The target is a DUF559 domain-containing protein from Robiginitomaculaceae.

Target sequence: MDRQTKIKLAGKLRRTQSNAEAIFWREVRGRLLAGFKFRRQVPIDKYIADFVCESIKLIVELDGHQHADAEKADMARTDVLKSKGYHVIRFWNHEVYDNLDGVIAEVLRVLEVASNREI

Starting antibody Fv, numbered sequentially along each chain: VH: QVQLVQSGAEVKETGESLNISCKVSGNSSIYKDVSWVRQMPGNGLEWMGRIIPAISKTNYRPSFQGHVTISADKSTSTAYLQWRSLKASDTAMYYCARPGPASDDPDDDRDDVIIWGQGTMVTVSS VL: EIVMTQSPLTLPVTPGAPASISCRSSQSLEDEDGINYLDWYLQKPGQSPQLLIYLASNRASGVPDRFSGSGSGTDFTLKISRVEAEDVGVYYCMQTLGYLDFGQGTRLEIK

A model of the two together, with the target as the first chain:
Amino acid sequence: MDRQTKIKLAGKLRRTQSNAEAIFWREVRGRLLAGFKFRRQVPIDKYIADFVCESIKLIVELDGHQHADAEKADMARTDVLKSKGYHVIRFWNHEVYDNLDGVIAEVLRVLEVASNREI
Amino acid sequence: QVQLVQSGAEVKETGESLNISCKVSGNSSIYKDVSWVRQMPGNGLEWMGRIIPAISKTNYRPSFQGHVTISADKSTSTAYLQWRSLKASDTAMYYCARPGPASDDPDDDRDDVIIWGQGTMVTVSS
Amino acid sequence: EIVMTQSPLTLPVTPGAPASISCRSSQSLEDEDGINYLDWYLQKPGQSPQLLIYLASNRASGVPDRFSGSGSGTDFTLKISRVEAEDVGVYYCMQTLGYLDFGQGTRLEIK
């Protein structure tokens, strides 16, 4: 596989993973999810969090199945983020594709509990 | 495209009950707010309350608390505004309103806008 | 509840002339990213409110470029560079930061 083919394939893989992120983002952007402000691709310590609701210190991470060898790194990442006061919840990319309503309902449940807010 | 289709006009008498509906078609996400807005004859627009259908959570403007009930049926993507006993002062146009995308392009990051139903005229005679 | 105050409440305009409508909020509509949660609507008789401007300055699809919105924080303005007969109706500002709240409306009339 030549270098240009590798570059094209990596670009395709990144675009595929970002589709789940794009789907999730369209549901939470602009305070659409019960008025909570989400940001995406947020630097926290040495990591970049997928989605953050800073007012309640919630992080939402979307993970691909092809990252099976990253399980230990995910635990270390979560531990660092928790040490900074964040609550971290994770969904597989396929859950966003197959059960977006369930993903968003769980995020809403966590938002309601963490905010002590009338929802 | 997201569309909000409301039930037809109603002519009622004081003391009767009423249930009007707002069906969301197209992208019918059940976790986005559905608001009800009242417009009394010759007057401006007035937010009454909202529901988040996914969790059945309601919030009302205090002046409407106890006077109306907002509910939703997730399986039909329909929100409802209900009165147990209508008053003549309930004569008004009622709109539902809900966030929806400004663009269908998944790469477009711009925020959603508020999408409105066509309105339901309610006339209450004494 | 965020109190929204429009002025003027009635705006007679000669055809072809510019028009300007002010909207003030009782608290800032600007979030920590500088986004202003203020929309402008036109309601023609017998119709639903029609979106003109969203997030203070973005023109909605299909809205003529003679309409523009500006402002931030608590002070917002809708401008029509050249009023046409089809622009007659009631203009509302609406905040979307927390629930919905509306200005009283500005009735634009041709004189």

All structures here are computer models, and their effects on binding are predicted rather than measured.

## Round 1

The starting design has no reliably modelled binding position, so heavy-chain Asp112 in CDR-H3 has no known partner. What does Asp112→Gln do?

Result: The mutation is predicted to strengthen binding and enters the parent sequence. A defined complex emerges, with Gln112 resting against target Leu32. A neutral amide probably tolerates this hydrophobic neighbor better than a carboxylate does.

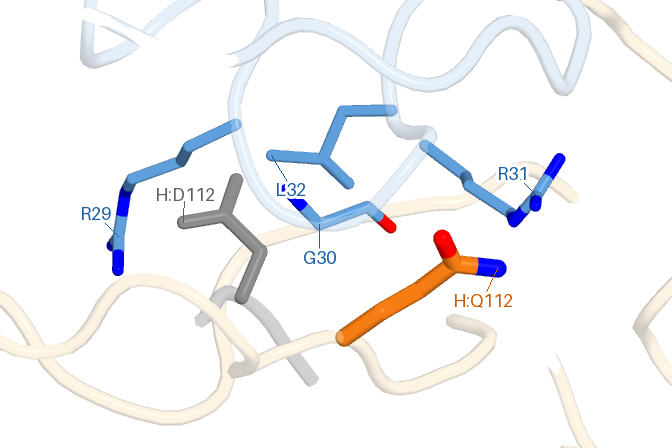
Heavy-chain Asp112→Gln beside target Arg29, Gly30, Arg31 and Leu32, with the old side chain gray, the new one orange and target residues blue. These views use one predicted model apiece and draw its polar contacts as dashes; the text counts only contacts that most of the models share.

## Round 2

Heavy-chain Gln112 lies against target Leu32. How does Gln112→Glu fare?

Result: The calculation strongly disfavors it, so Gln stays. The model can no longer place the antibody reliably. Glu has nearly the shape of Gln and the charge of Asp, which suggests that charge is the problem with both acids.

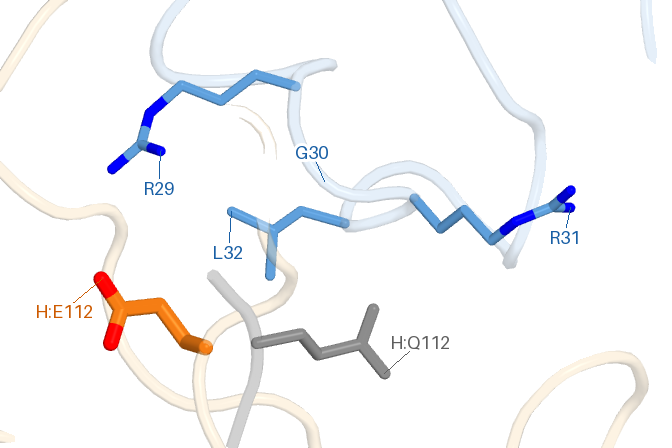
Heavy-chain Gln112→Glu with target Arg29, Gly30, Arg31 and Leu32.

## Round 3

In CDR-H2, heavy-chain Ala54 touches Ala105 on a target helix. What follows from Ala54→Asp?

Result: The change is predicted to be neutral and is not kept. The antibody shifts, Asp54 finds no consistent partner, and heavy-chain Tyr31 loses its contacts with target Glu27 and Asp101. The contacts do not explain why this costs so little.

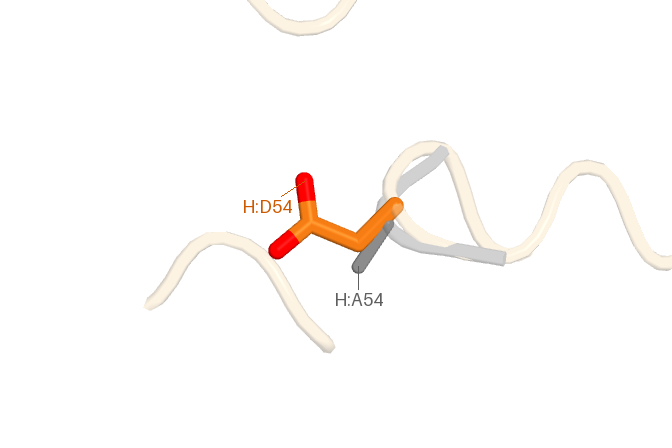
Heavy-chain Ala54→Asp, with the old binder overlaid on the new pose and no target residue near enough to draw.

## Round 4

Heavy-chain Ile55, also in CDR-H2, sits against target Leu108 and Glu112. What is the effect of Ile55→Ser?

Result: It is predicted to weaken binding greatly, and Ile is retained. The complex loses its defined arrangement. Small, polar Ser probably cannot cover Leu108 as the branched hydrocarbon does.

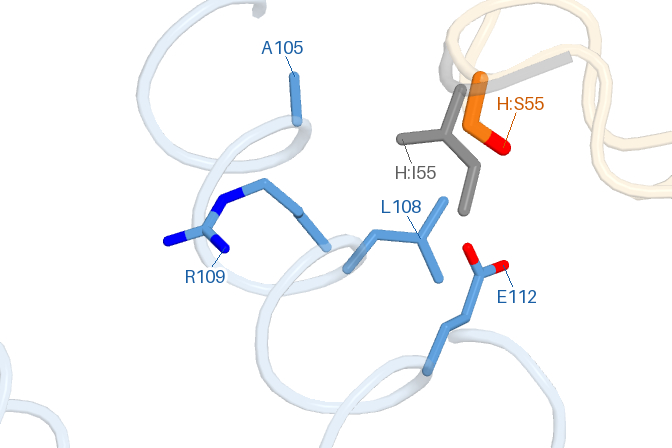
Heavy-chain Ile55→Ser with target Ala105, Leu108, Arg109 and Glu112.

## Round 5

Heavy-chain Gly100 in CDR-H3 only grazes target Leu32. What happens with Gly100→Leu?

Result: This mutation is computed to be favorable and joins the parent sequence. Leu100 also makes only marginal contact, but heavy-chain Pro101 now meets target Leu32, and heavy-chain Tyr31 switches its hydrogen bond from target Glu27 to Asp101. The gain may be indirect, since replacing flexible Gly can restrict a loop's shape.

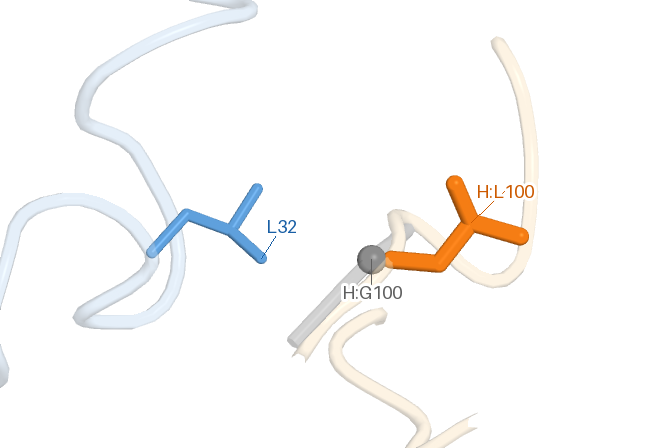
Heavy-chain Gly100→Leu with target Leu32.

## Round 6

Heavy-chain Asp104 in CDR-H3 brushes target Arg29. How does Asp104→Asn compare?

Result: Predicted binding is essentially unchanged, and Asp stays. Asn is just as loosely associated with Arg29, so the charge here seems to contribute little.

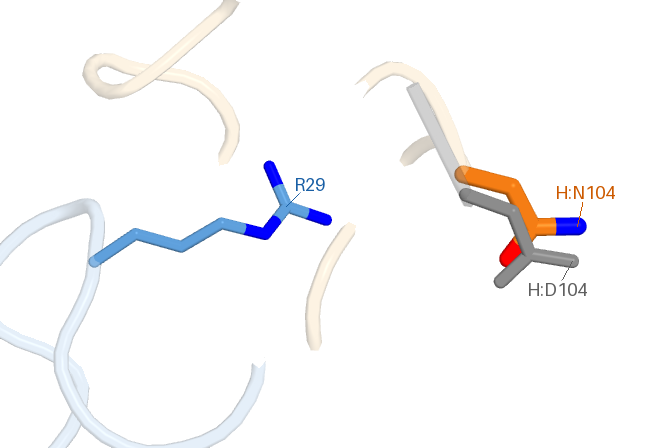
Heavy-chain Asp104→Asn with target Arg29.

## Round 7

Heavy-chain Ala54 still contacts target Ala105 in the parent sequence. What does Ala54→Leu bring?

Result: The calculation strongly favors it, and it is carried forward. Leu54 reaches target Asp101 and Ile104 as well as Ala105. Heavy-chain Tyr31 adds contact with target Leu100 and heavy-chain Gln112 hydrogen-bonds to the target Arg31 backbone, although heavy-chain Pro99 leaves target Leu32. Leu likely fills a largely hydrophobic space that Ala leaves open.

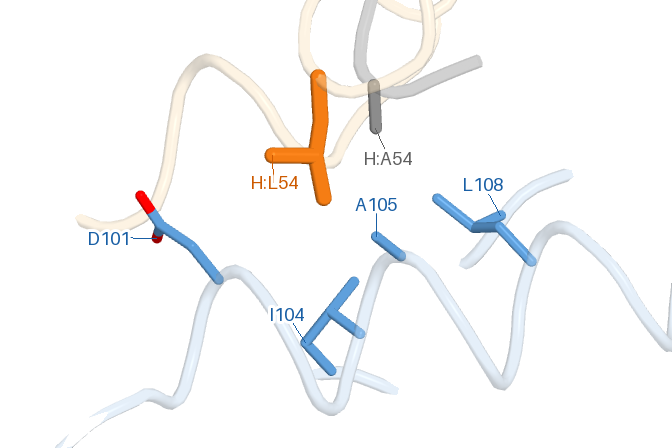
Heavy-chain Ala54→Leu with target Asp101, Ile104, Ala105 and Leu108.

## Round 8

In CDR-H1, heavy-chain Ser28 hydrogen-bonds to target Glu27. What comes of Ser28→Lys?

Result: The calculation is indifferent, and the parent sequence stands. Despite its positive charge, Lys28 forms no lasting contact, and the salt bridge from heavy-chain Asp111 to target Arg29 disappears. Neither lost bond appears essential.

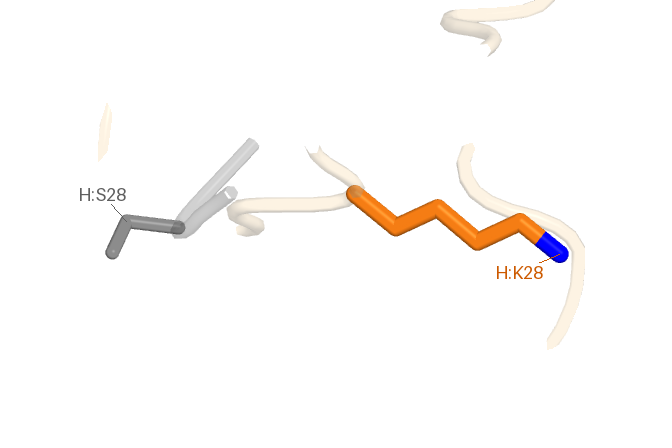
Heavy-chain Ser28→Lys, with the old binder overlaid on the new pose and no target residue near enough to draw.

## Round 9

Heavy-chain Leu54 nestles against target Asp101, Ile104 and Ala105. How does the site respond to Leu54→Phe?

Result: The swap is predicted to be deleterious, so Leu remains. Phe touches the same residues, but heavy-chain Tyr31 loses its hydrogen bond to the target Asp101 backbone, and heavy-chain Ile55 leaves target Ala105. New contacts with target Glu27 and Gly30 do not compensate. The rigid ring may displace its neighbors.

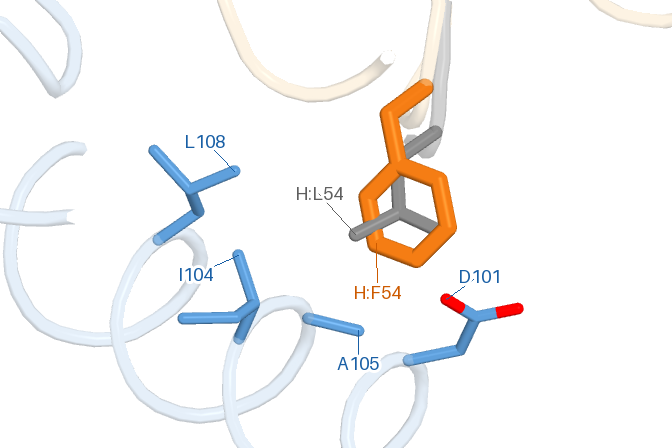
Heavy-chain Leu54→Phe with target Asp101, Ile104, Ala105 and Leu108.

## Round 10

Heavy-chain Asp33 in CDR-H1 makes glancing contact with target Ala34. What does Asp33→Gly change?

Result: It is computed to be unfavorable and is dropped. Gly33 has no regular partner, and heavy-chain Tyr31 gives up target Leu100 and both hydrogen bonds to target Asp101, bonding to Glu27 instead. Gly may loosen the loop that positions Tyr31.

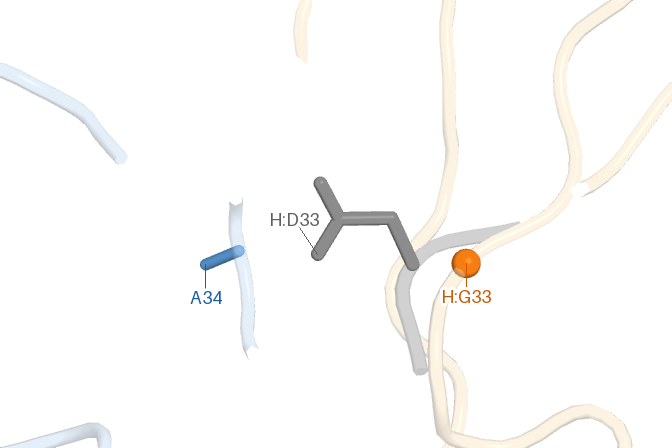
Heavy-chain Asp33→Gly with target Ala34.

## Round 11

Light-chain Glu32 in CDR-L1 skims target Lys37 and Arg39. What is the outcome of Glu32→Asp?

Result: A neutral effect is predicted, and Glu stays. The shorter acid loses those faint contacts. Elsewhere, heavy-chain Asp111 moves its salt bridge from target Arg29 to Arg31, and heavy-chain Gln112 gains contacts as heavy-chain Lys32 loses one. These exchanges may roughly cancel.

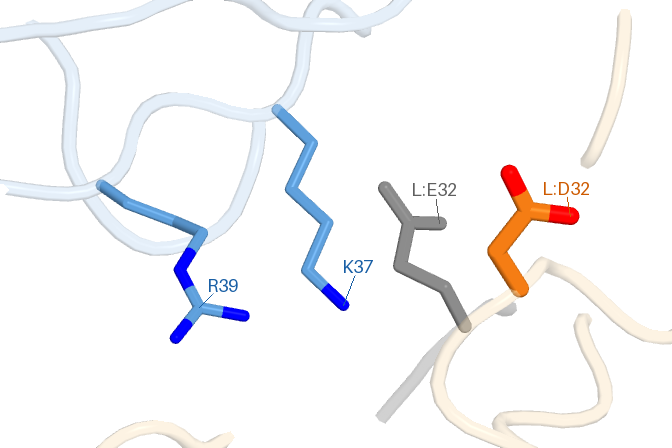
Light-chain Glu32→Asp with target Lys37 and Arg39.

## Round 12

Heavy-chain Asp104 remains at the edge of target Arg29. How does Asp104→Glu perform?

Result: It is neither favored nor disfavored by the calculation, and is not adopted. Glu still only brushes Arg29, while light-chain Glu32 gains a salt bridge to target Arg39. As with Asn, this side chain seems peripheral.

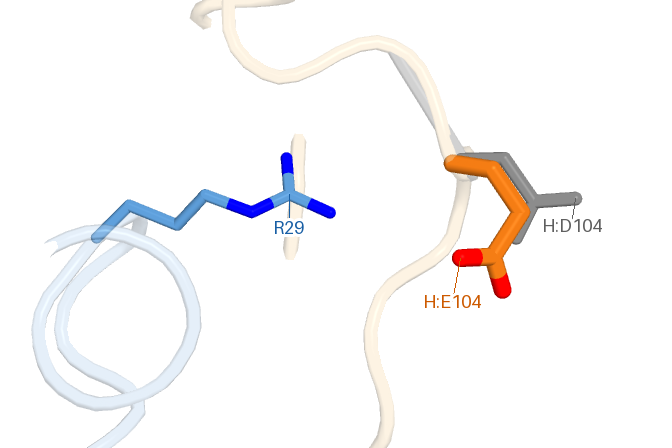
Heavy-chain Asp104→Glu with target Arg29.

## Round 13

Light-chain Tyr99 in CDR-L3 leans on Arg117 and Ile119 at the target's C-terminus. What results from Tyr99→Leu?

Result: Computed binding hardly moves, and Tyr is kept. Leu99 holds neither contact, while heavy-chain Asp111 and Gln112 rearrange around target Arg29, Gly30 and Arg31. Either the terminal contacts matter little or the rearrangement offsets their loss.

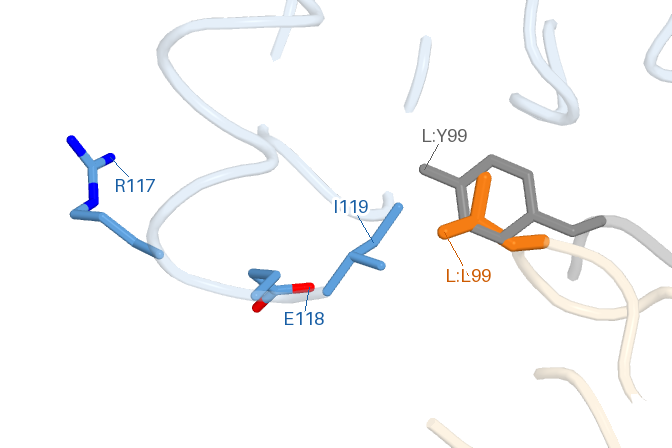
Light-chain Tyr99→Leu with target Arg117, Glu118 and Ile119.

## Round 14

Heavy-chain Leu54 covers target Asp101, Ile104 and Ala105. What about Leu54→His?

Result: Binding is predicted to weaken sharply, so the parent sequence keeps Leu. His54 trades target Ala105 for Leu108, and heavy-chain Tyr31 loses target Leu100 and both hydrogen bonds to target Asp101. Like Phe, this ring probably disturbs Tyr31, and its polarity may add to the cost. Polarity alone is an incomplete explanation, since Asp matched Ala in an earlier parent, albeit with a shifted pose.

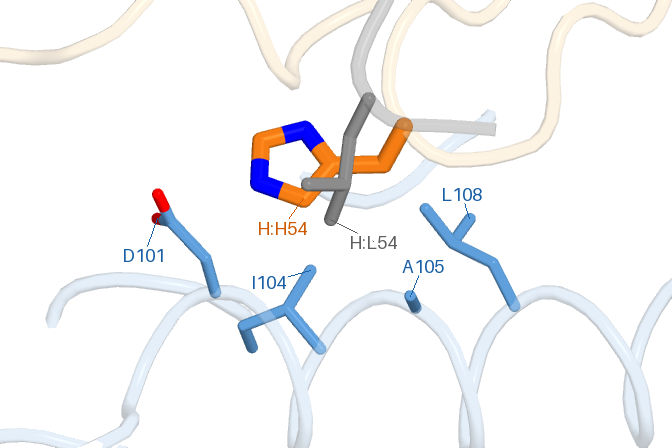
Heavy-chain Leu54→His with target Asp101, Ile104, Ala105 and Leu108.

## Round 15

Heavy-chain Pro101 in CDR-H3 presses against target Leu32. How does Pro101→Ser turn out?

Result: The mutation is predicted to be neutral and is left out. Ser101 hydrogen-bonds to target Arg29, and heavy-chain Asp109 meets target Trp25. These gains plausibly balance the lost hydrophobic contact.

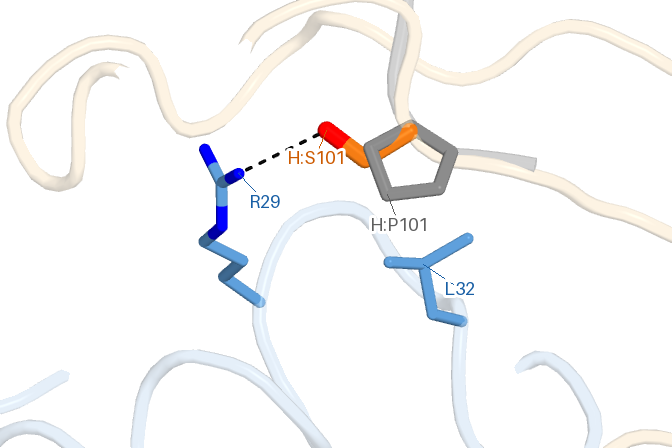
Heavy-chain Pro101→Ser with target Arg29 and Leu32.

## Round 16

Heavy-chain Asp111 in CDR-H3 forms a salt bridge with target Arg29. What does Asp111→Gln do?

Result: The calculation finds no real difference, and Asp stays. Gln111 has no stable partner, and heavy-chain Gln112 loses its hydrogen bond to target Arg31. New contacts with target Trp25, Leu32 and Ile119 may compensate, leaving the bridge dispensable.

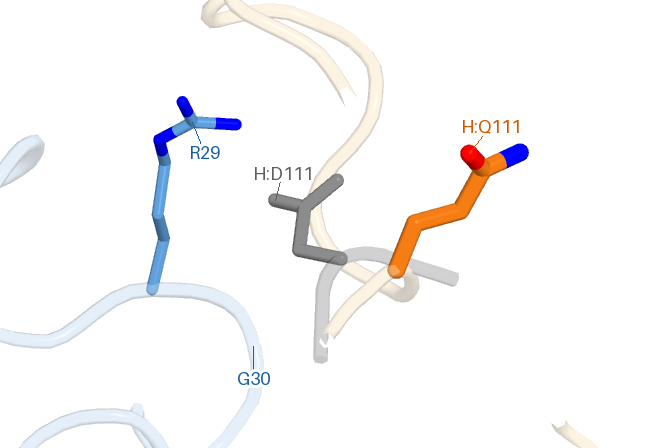
Heavy-chain Asp111→Gln with target Arg29 and Gly30.

## The final design

The best design carries heavy-chain Ala54→Leu + Gly100→Leu + Asp112→Gln. It has a confidently modelled interface and is predicted to bind far more strongly than the start.

Final sequence: VH: QVQLVQSGAEVKETGESLNISCKVSGNSSIYKDVSWVRQMPGNGLEWMGRIIPLISKTNYRPSFQGHVTISADKSTSTAYLQWRSLKASDTAMYYCARPLPASDDPDDDRDQVIIWGQGTMVTVSS VL: EIVMTQSPLTLPVTPGAPASISCRSSQSLEDEDGINYLDWYLQKPGQSPQLLIYLASNRASGVPDRFSGSGSGTDFTLKISRVEAEDVGVYYCMQTLGYLDFGQGTRLEIK

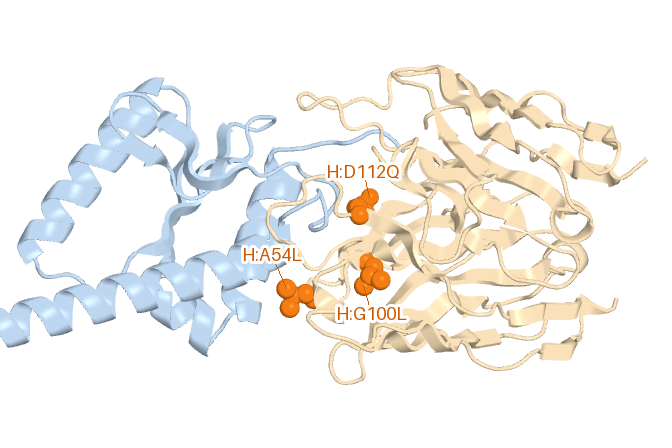
The whole final complex, with the target pale blue, the binder pale orange and the side chains that differ from the start as orange spheres.

## What does this target want from a binder?

The predictions favor aliphatic cover for the target helix bearing Ile104, Ala105 and Leu108, supplied by heavy-chain Leu54 and Ile55. Beside them, heavy-chain Tyr31 touches target Leu100 and hydrogen-bonds to target Asp101. Tyr31 is never mutated, but its bonding to Asp101 suffers in several disfavored designs.

At target Arg31 and Leu32, the calculations favor uncharged Gln at heavy-chain 112, along with Leu rather than Gly at heavy-chain 100. Light-chain Asp31 and Asp33 pair with target Lys37, and Asp33 also with Arg39, though neither is tested. Heavy-chain 28, 101, 104 and 111 and light-chain 32 and 99 tolerate the substitutions tried.

The predictions argue against an acid at heavy-chain 112, Phe or His at 54, Ser at 55 and Gly at 33.